Researcher: The target is a NADAR family protein from Gammaproteobacteria.

Target sequence: MQIDAVARAIEAALATEPLDVPKASLTNAVLGFAGSTRFLSNFWFASVEFEGLVYPTTEHAYQAAKTLSSTQRYSIRSLPKPWEAKSAGRNIALRDDWNDVRTEVMLELAHKKFMHPQLRTALLGLGSRPIYEVTTRWNDTTWGVVERHDHFHGANRLGRILMAVRDEIVCELTIT

Starting minibinder: MALNIDLSGFSPEQQKGVRKFLDEMEMYDIEFGGLTKKKAQKDLKEVRKELNLSDEQYEKVKKFLDKLREYLKNQ

The two are predicted to dock like this:
């Protein structure tokens, strides 16, 4: 998978696509990461390598990527819980290019997370179902969608990334 | 161990909505390192209106949500 090209395609699509999706059109979708789909969350414990360090979750790696400081990255890596990594990331001095690279970083991390055989199998097990991160209770329309009456609203960047990773896995299996 | 709420006095629509809400509160607790009483009560008031919960139903969900918050603190 060409990480930078796929990340740019996701951002290009978001620039032109409506962010509202009717609930009626989502009868087959994964809506939120609970129960059997909890493994889709960045908080799921599955080690990922990023720029020379191995992190216990995607969330740890994502928050560490916000800085180029190896001392801060190691400190975040060592936190026991992913929500502690999220909290540390709120206080970090962001690298100058963070807003330009964050989608590419998240896509790379998701790609590496789903190299774990059991997670790869579970992601394929969702078939072709659209994937939406439901964030209604914390209003994150950047990475997910928020429920509003008869529709969902938001960019769903994480859902789009997860679907792109699934599509790459399917493509790899078809070619080989 | 996951806690389970007894919803035998609730309509099928209300049961689905309450279970969805409780799942969402658990997701929030995980994502933010703790579900505060203030956040839990605010969101429950919205869900009560959406699901048309009676005073008795509301109080039952409220008590369970307090137990869920205590359970999650120990995870």
């Amino acid at each position: 998978m060409q990480i930078d090209a796929v990340a740019r395609a996701i951002e290009a699509a978001l620039a032109t696509e409506p962010l509202d999706v009717p609930k009626a059109s989502l009868t087959n979708a994964v809506l939120g990461f609970a129960g059997s789909t909890r493994f889709l969350s960045n908080f799921w414990f599955a080690s990922v390598e990023f720029e020379g360090l191995v992190y216990p979750t995607t969330e740890h790696a994502y928050q560490a990527a916000k800085t180029l400081s190896s001392t801060q990255r190691y400190s975040i890596r060592s936190l026991p819980k992913p929500w502690e990594a999220k909290s540390a990331g709120r206080n970090i001095a962001l690298r100058d290019d963070w807003n330009d690279v964050r989608t590419e970083v998240m896509l790379e991390l998701a790609h590496k997370k789903f190299m774990h055989p059991q997670l790869r199998t579970a992601l394929l097990g969702l078939g072709s179902r659209p994937i939406y991160e439901v964030t209604t209770r914390w209003n994150d329309t950047t990475w997910g969608v928020v429920e509003r009456h008869d529709h969902f609203h938001g960019a769903n960047r994480l859902g789009r990334i997860l679907m792109a990773v699934r599509d790459e896995i399917v493509c790899e299996l078809t070619i080989t | 161990m996951a806690l389970n709420i007894d919803l035998s006095g609730f309509s099928p629509e209300q049961q689905k909505g309450v279970r969805k809400f409780l799942d969402e509160m658990e997701m929030y607790d995980i994502e933010f390192g703790g579900l505060t009483k203030k956040k839990a009560q605010k969101d429950l008031k919205e869900v009560r209106k959406e699901l048309n919960l009676s005073d008795e139903q509301y109080e039952k969900v409220k008590k369970f949500l307090d137990k869920l918050r205590e359970y999650l603190k120990n995870q």

Modeller: All the structures and outcomes we discuss are computed, and none has been measured in an experiment.

Researcher: The first variant combines I30T and K39V. Binder I30, in helix 1, rests against target R38 and F43, while binder K39, in helix 2, hydrogen-bonds to the backbone of target R137. How does it fare?

Modeller: It ranks worse, so the starting design remains the running best. No reliable bound structure emerges. Threonine offers less nonpolar surface than isoleucine, and valine has no side-chain hydrogen-bond donor, so either swap could be responsible.

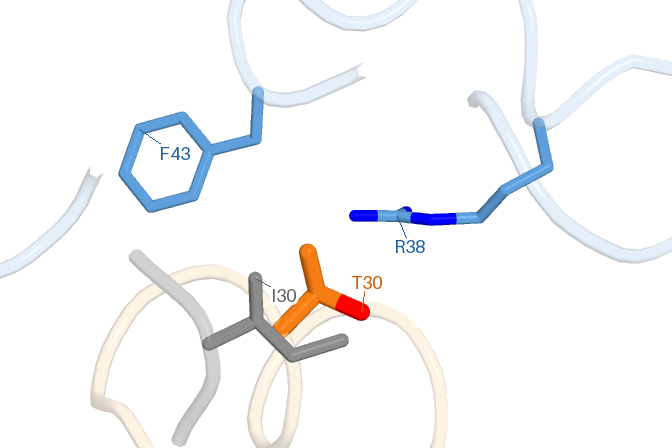
I30T is shown beside target R38 and F43, with the old side chain gray, the new one orange and target residues blue. Here and below, any dashes link polar atoms that lie close in one sampled model; some don't hold up in repeat predictions, and the text doesn't count them.

Researcher: What about F21L with E31K, both in helix 1? F21 leans on target R137. E31 hydrogen-bonds to target S41, touches F43 and W138, and forms a salt bridge with K86, but sits near the like-charged E133.

Modeller: This variant ranks far better and becomes the running best. K31 gives up the S41 and K86 interactions, stays against F43 and W138, and forms a salt bridge with target E133. L21 only grazes R137, and binder M27 gains contact with target S41. Turning repulsion from E133 into attraction is a plausible reason, though the swaps come together and neither can take sole credit.

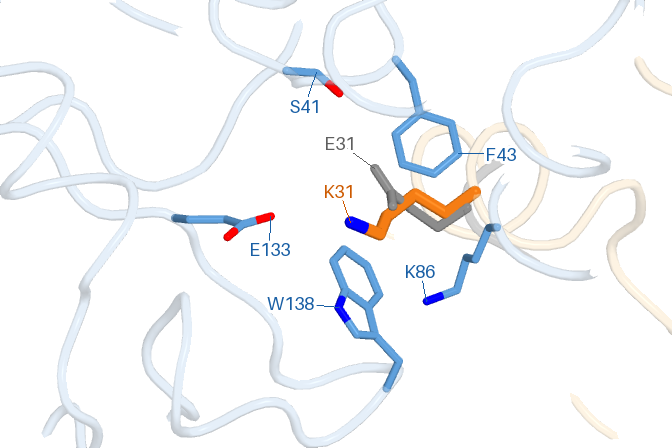
E31K is shown with target S41, F43, K86, E133 and W138.

Researcher: Building on that pair, what does F64L do? F64 lies in the binder's helix 3 and has no consistent contact with the target.

Modeller: It is predicted to diminish binding sharply, and the complex becomes uncertain. Interface contacts don't explain this. Perhaps the large ring supports the binder's own fold in a way that leucine cannot.

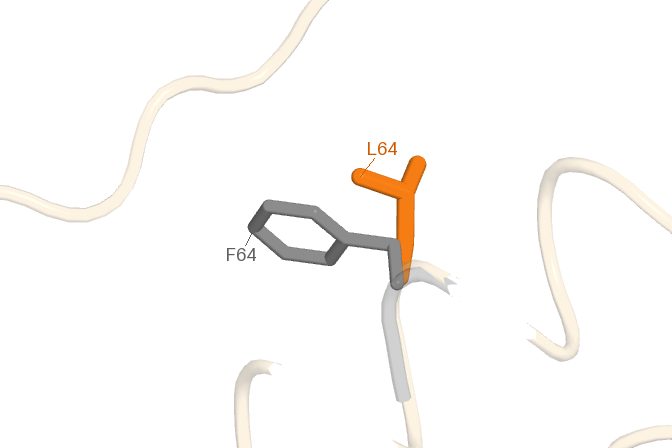
F64L is laid onto the earlier design's pose, with no target residue near enough to draw.

Researcher: Binder E24, in helix 1, lies against target R137 and forms a salt bridge with it, but is also close to the acidic target E147. What happens with E24Y?

Modeller: The variant ranks far worse, with no dependable placement on the target. Tyrosine removes the negative charge, and the attraction to R137 may be worth more than any relief from E147.

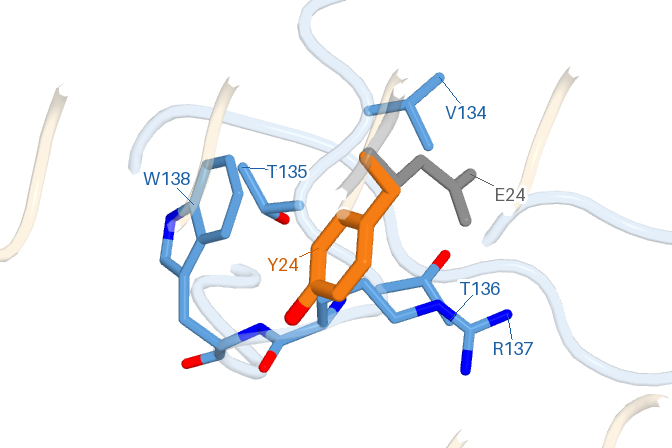
E24Y is laid onto the earlier pose beside target V134, T135, T136, R137 and W138.

Researcher: Take D23S with I30S, both in helix 1. In the running best, D23 touches target A34 and I30 touches target F43.

Modeller: Together they rank far worse. S23 hardly reaches A34. S30 touches target R38, hydrogen-bonds to the backbone of F33 and uses its own backbone to bond to S41. Binder E26 gains contact with target A34 and hydrogen bonds with G35 and R38. However, binder M27 leaves R38 and S41, and binder K31 leaves F43. The new polar contacts apparently fail to repay the lost packing, though the two swaps can't be separated.

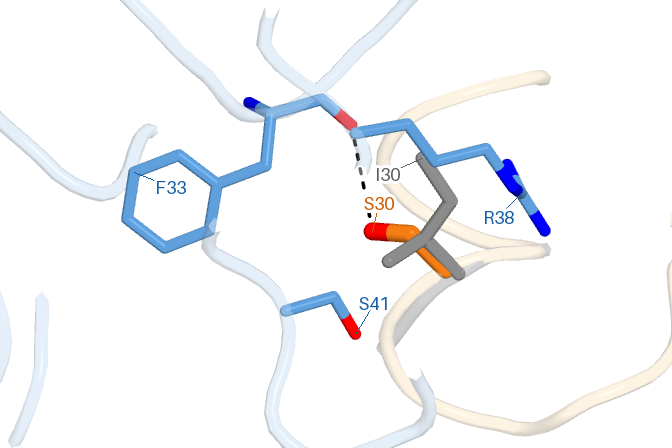
I30S is shown with target F33, R38 and S41, with the old binder laid onto the new pose.

Researcher: How about L21W and G33N? Binder L21 just brushes target R137, and G33, in the loop after helix 1, makes only slight contact with target W83.

Modeller: That pair is predicted to diminish binding greatly, leaving no trustworthy pose. Both swaps add bulk. Tryptophan might crowd the binder's helices, or the loop might need a backbone shape that glycine adopts most easily.

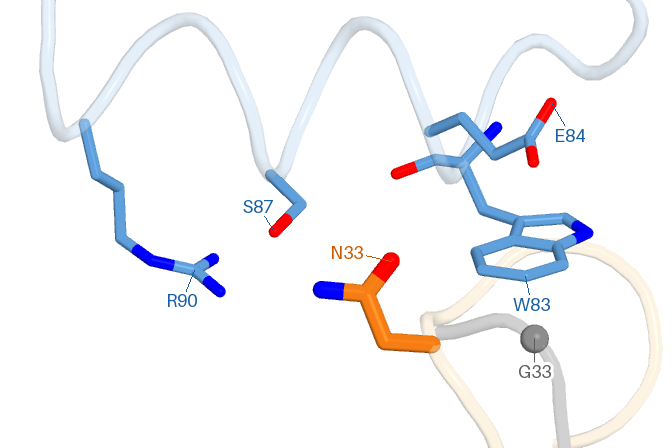
G33N is laid onto the earlier pose near target W83, E84, S87 and R90.

Researcher: K67E reverses a charge in the binder's helix 3, where K67 makes no lasting contact with the target. What is the outcome?

Modeller: It ranks better and joins F21L and E31K in the running best. E67 has no lasting target contact either, so the interface doesn't account for the gain. A more favorable charge balance on the binder is one possibility.

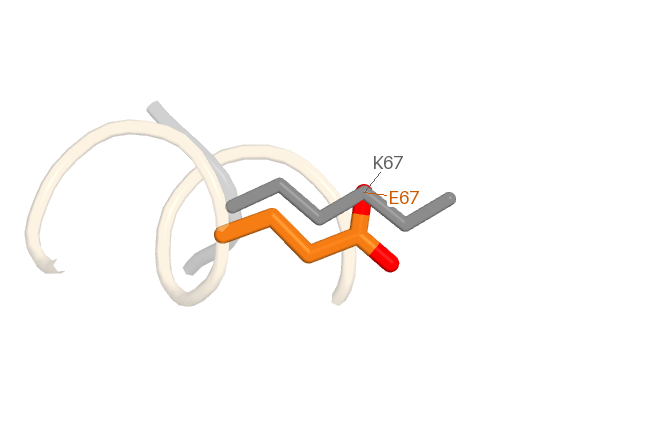
K67E is shown, with no target residue close enough to draw.

Researcher: From that design, consider K31Y. Binder K31 lies against target F43 and W138 and pairs its charge with E133.

Modeller: The variant falls far below the running best, and its binding position is unresolved. Tyrosine might seem suited to aromatic neighbors, but it cannot form the salt bridge. Lysine probably fits because its flexible carbon chain can lie along the rings while its positive tip reaches E133.

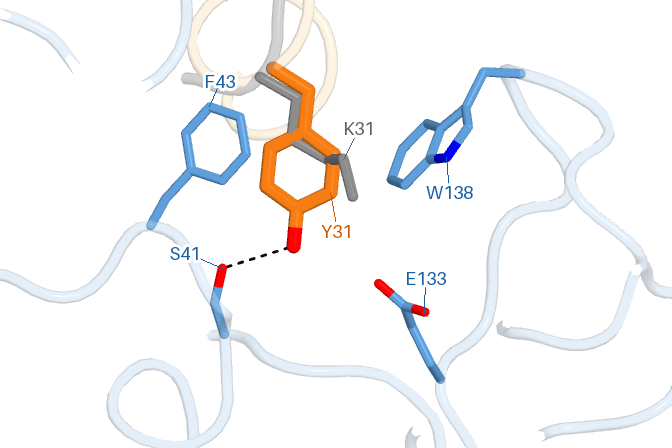
K31Y is shown with target S41, F43, E133 and W138.

Researcher: And E46Y? Binder E46, in helix 2, forms a salt bridge with target R137.

Modeller: A large drop in binding is predicted, and no convincing complex forms. As at position 24, tyrosine replaces an acid that pairs with R137. The likely lesson is that this arginine favors negative partners, although the ring's bulk could also interfere.

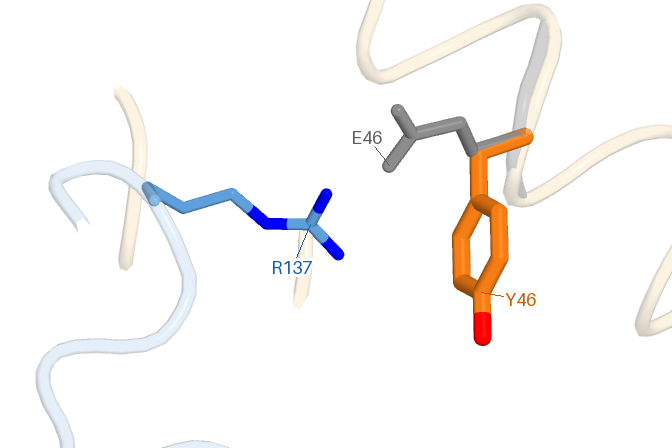
E46Y is laid onto the earlier pose beside target R137.

Researcher: Binder M27, in helix 1, nestles against target R38, S41 and W138. How does M27W compare?

Modeller: It ranks far worse, without a reliable bound arrangement. Methionine is slender and can bend to fit between those residues. Tryptophan is also largely nonpolar, but its broad, rigid ring system may not fit the space.

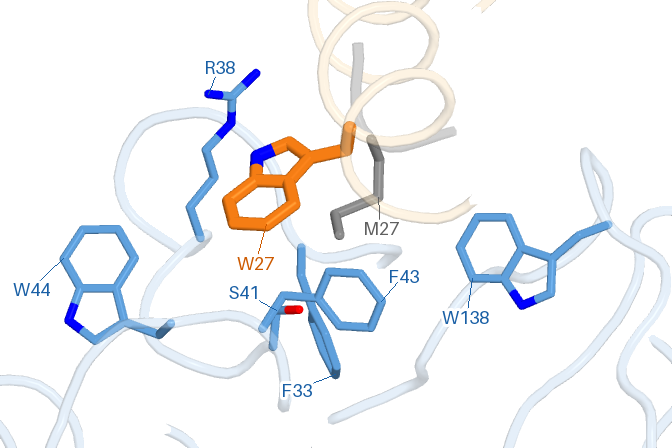
M27W is shown among target F33, R38, S41, F43, W44 and W138.

Researcher: What about D43M in helix 2? Binder D43 sits against target R137 and forms a salt bridge with it.

Modeller: This swap is predicted to diminish binding substantially. M43 still touches R137, but the salt bridge is gone. Binder M25 and K39 also lose their packing against R137, and binder Y28 loses contact with target W138. The aspartate may hold the arginine where its neighbors can close around it.

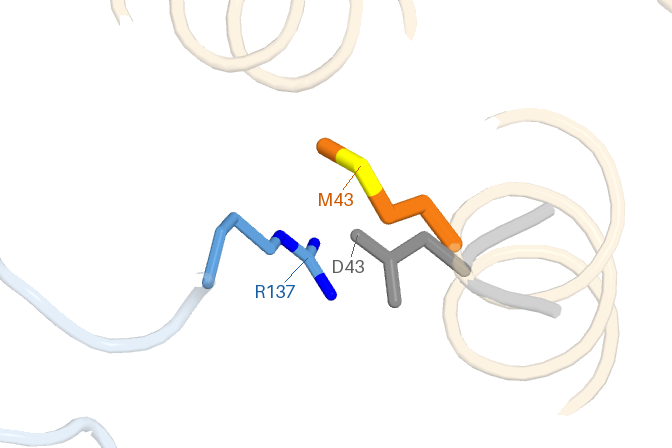
D43M is shown beside target R137.

Researcher: Another variant pairs F32L with G33E. Binder F32, at the end of helix 1, rests on target K86 and W138, while G33 skims target W83.

Modeller: It ranks far worse, and where it would sit is unclear. Leucine lacks the flat aromatic face that may suit W138, and glutamate brings charge and less backbone freedom to the loop. Either could do the damage.

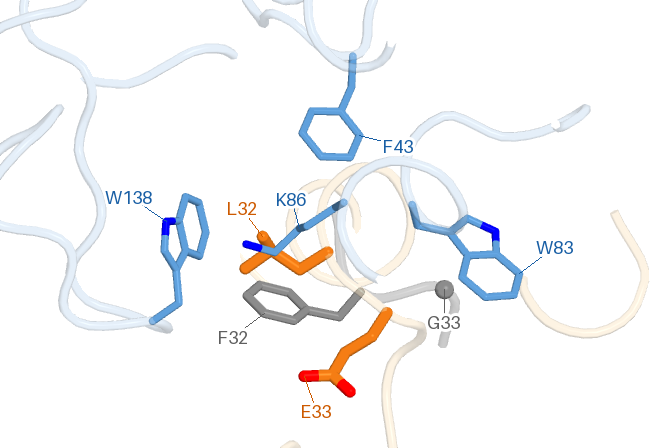
F32L and G33E are laid onto the earlier pose near target F43, W83, K86 and W138.

Researcher: Then there is E24A with G33F. Binder E24 has its salt bridge and packing with target R137, near E147, and G33 has its faint contact with target W83.

Modeller: Predicted binding is much diminished, with no credible pose. Alanine removes the charge without adding bulk, which fits the idea that R137 needs an acid here. But phenylalanine could equally upset the loop. Each replacement of G33 comes with another swap, so the case for glycine is only suggestive.

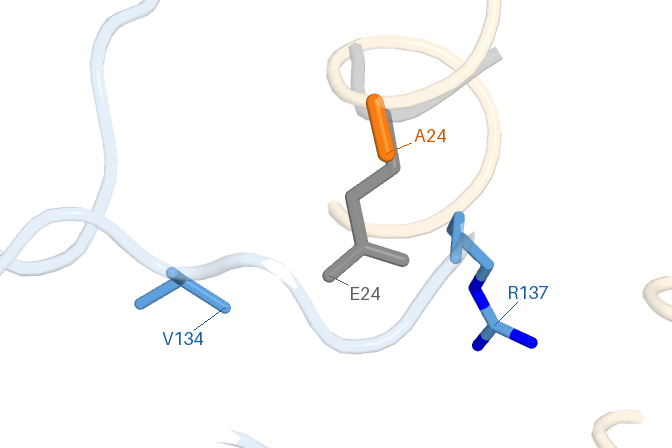
E24A is laid onto the earlier pose beside target V134 and R137.

Researcher: How do M27Q and V47R fare together? Binder M27 contacts target R38, S41 and W138, and V47, in helix 2, lightly touches target R137.

Modeller: They rank far worse, and the complex is poorly defined. Glutamine is close to methionine in size but polar, so it may suit W138 less well. Arginine at 47 could also be repelled by R137 or compete for the binder's acids. The share of each swap is unknown.

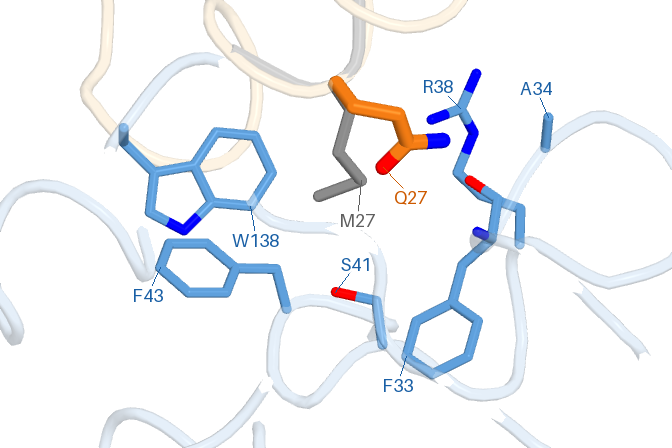
M27Q is laid onto the earlier pose among target F33, A34, R38, S41, F43 and W138.

Researcher: Consider L21F, which restores the starting residue, together with D43Q. Binder L21 is at the fringe of target R137, while D43 lies against it in a salt bridge.

Modeller: This variant ranks far worse. F21 also only grazes R137. Q43 touches the arginine and hydrogen-bonds to it, but the salt bridge disappears and binder K39 no longer rests against R137. As with D43M, losing the charge is a likely cause, and a neutral hydrogen bond seems a poor substitute. L21F may contribute too.

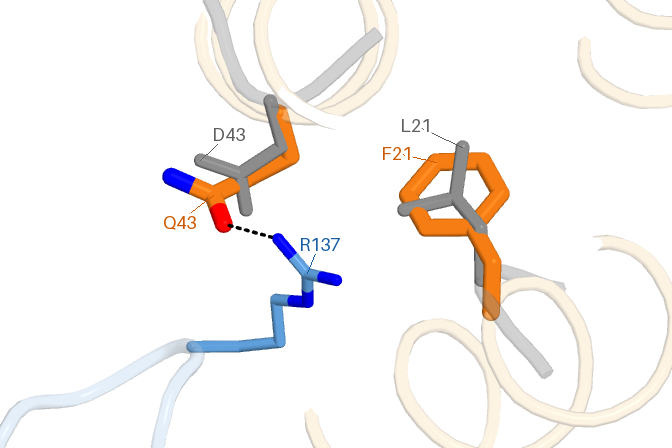
D43Q and L21F are shown with target R137.

Researcher: Binder E26, in helix 1, forms a salt bridge with target R38 in the running best. What does E26M do?

Modeller: It is predicted to diminish binding steeply, and no pose can be trusted. Methionine has a similar reach but no charge, which suggests that R38 also favors an acidic partner.

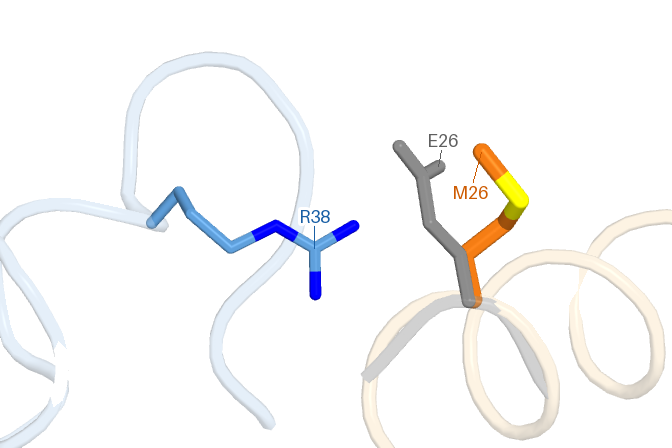
E26M is laid onto the earlier pose beside target R38.

Researcher: What about I30Q? Binder I30 sits against target R38 and F43.

Modeller: It ranks far worse. Q30 makes only glancing contact with target R38, F43 and W83. Binder M27 loses target S41, and binder K31 loses its salt bridge with E133. Isoleucine's branched, nonpolar side chain probably seats this part of the helix, a reading that also fits the variants carrying threonine or serine here.

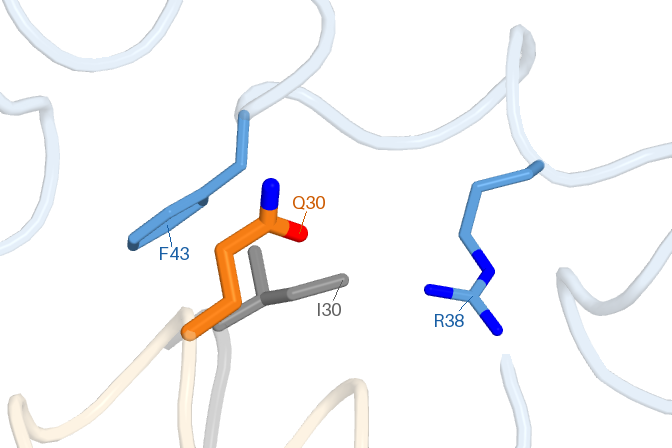
I30Q is shown with target R38 and F43.

Researcher: Which design is best overall?

Modeller: The one carrying F21L, E31K and K67E, which ranks far better than the start and has a confidently predicted interface.

Final sequence: MALNIDLSGFSPEQQKGVRKLLDEMEMYDIKFGGLTKKKAQKDLKEVRKELNLSDEQYEKVKKFLDELREYLKNQ

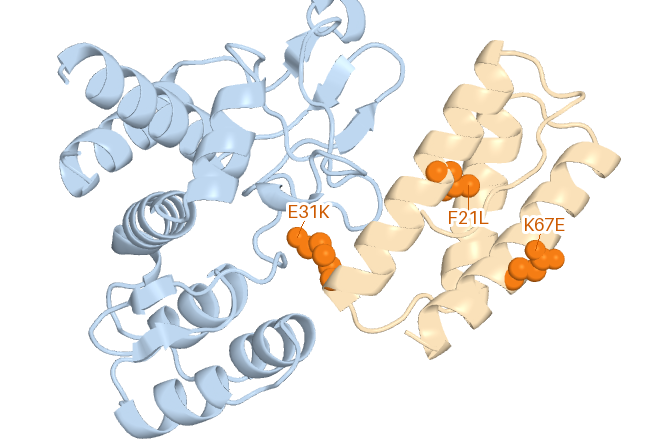
The final complex shows the target in pale blue, the binder in pale orange and the side chains that differ from the start as orange spheres.

Researcher: So what does this target want from a binder?

Modeller: The predictions favor acids around target R137, supplied by binder E24, D43 and E46, with M25, Y28 and K39 close against it. They also favor an acid at binder 26 for target R38 and lysine at 31 for target E133. Binder K20 pairs with target E147 and D23 touches A34, though neither is tested alone.

Around target F43 and W138, the favored side chains are nonpolar and well fitted: flexible methionine at 27, branched isoleucine at 30 and, less certainly, aromatic residues at 28 and 32. Away from the interface, the predictions prefer phenylalanine at 64 and glutamate at 67. They argue against neutralizing the acids that meet R137 and R38, putting bulky rings at 27 or 31, making position 30 polar and, more tentatively, replacing G33.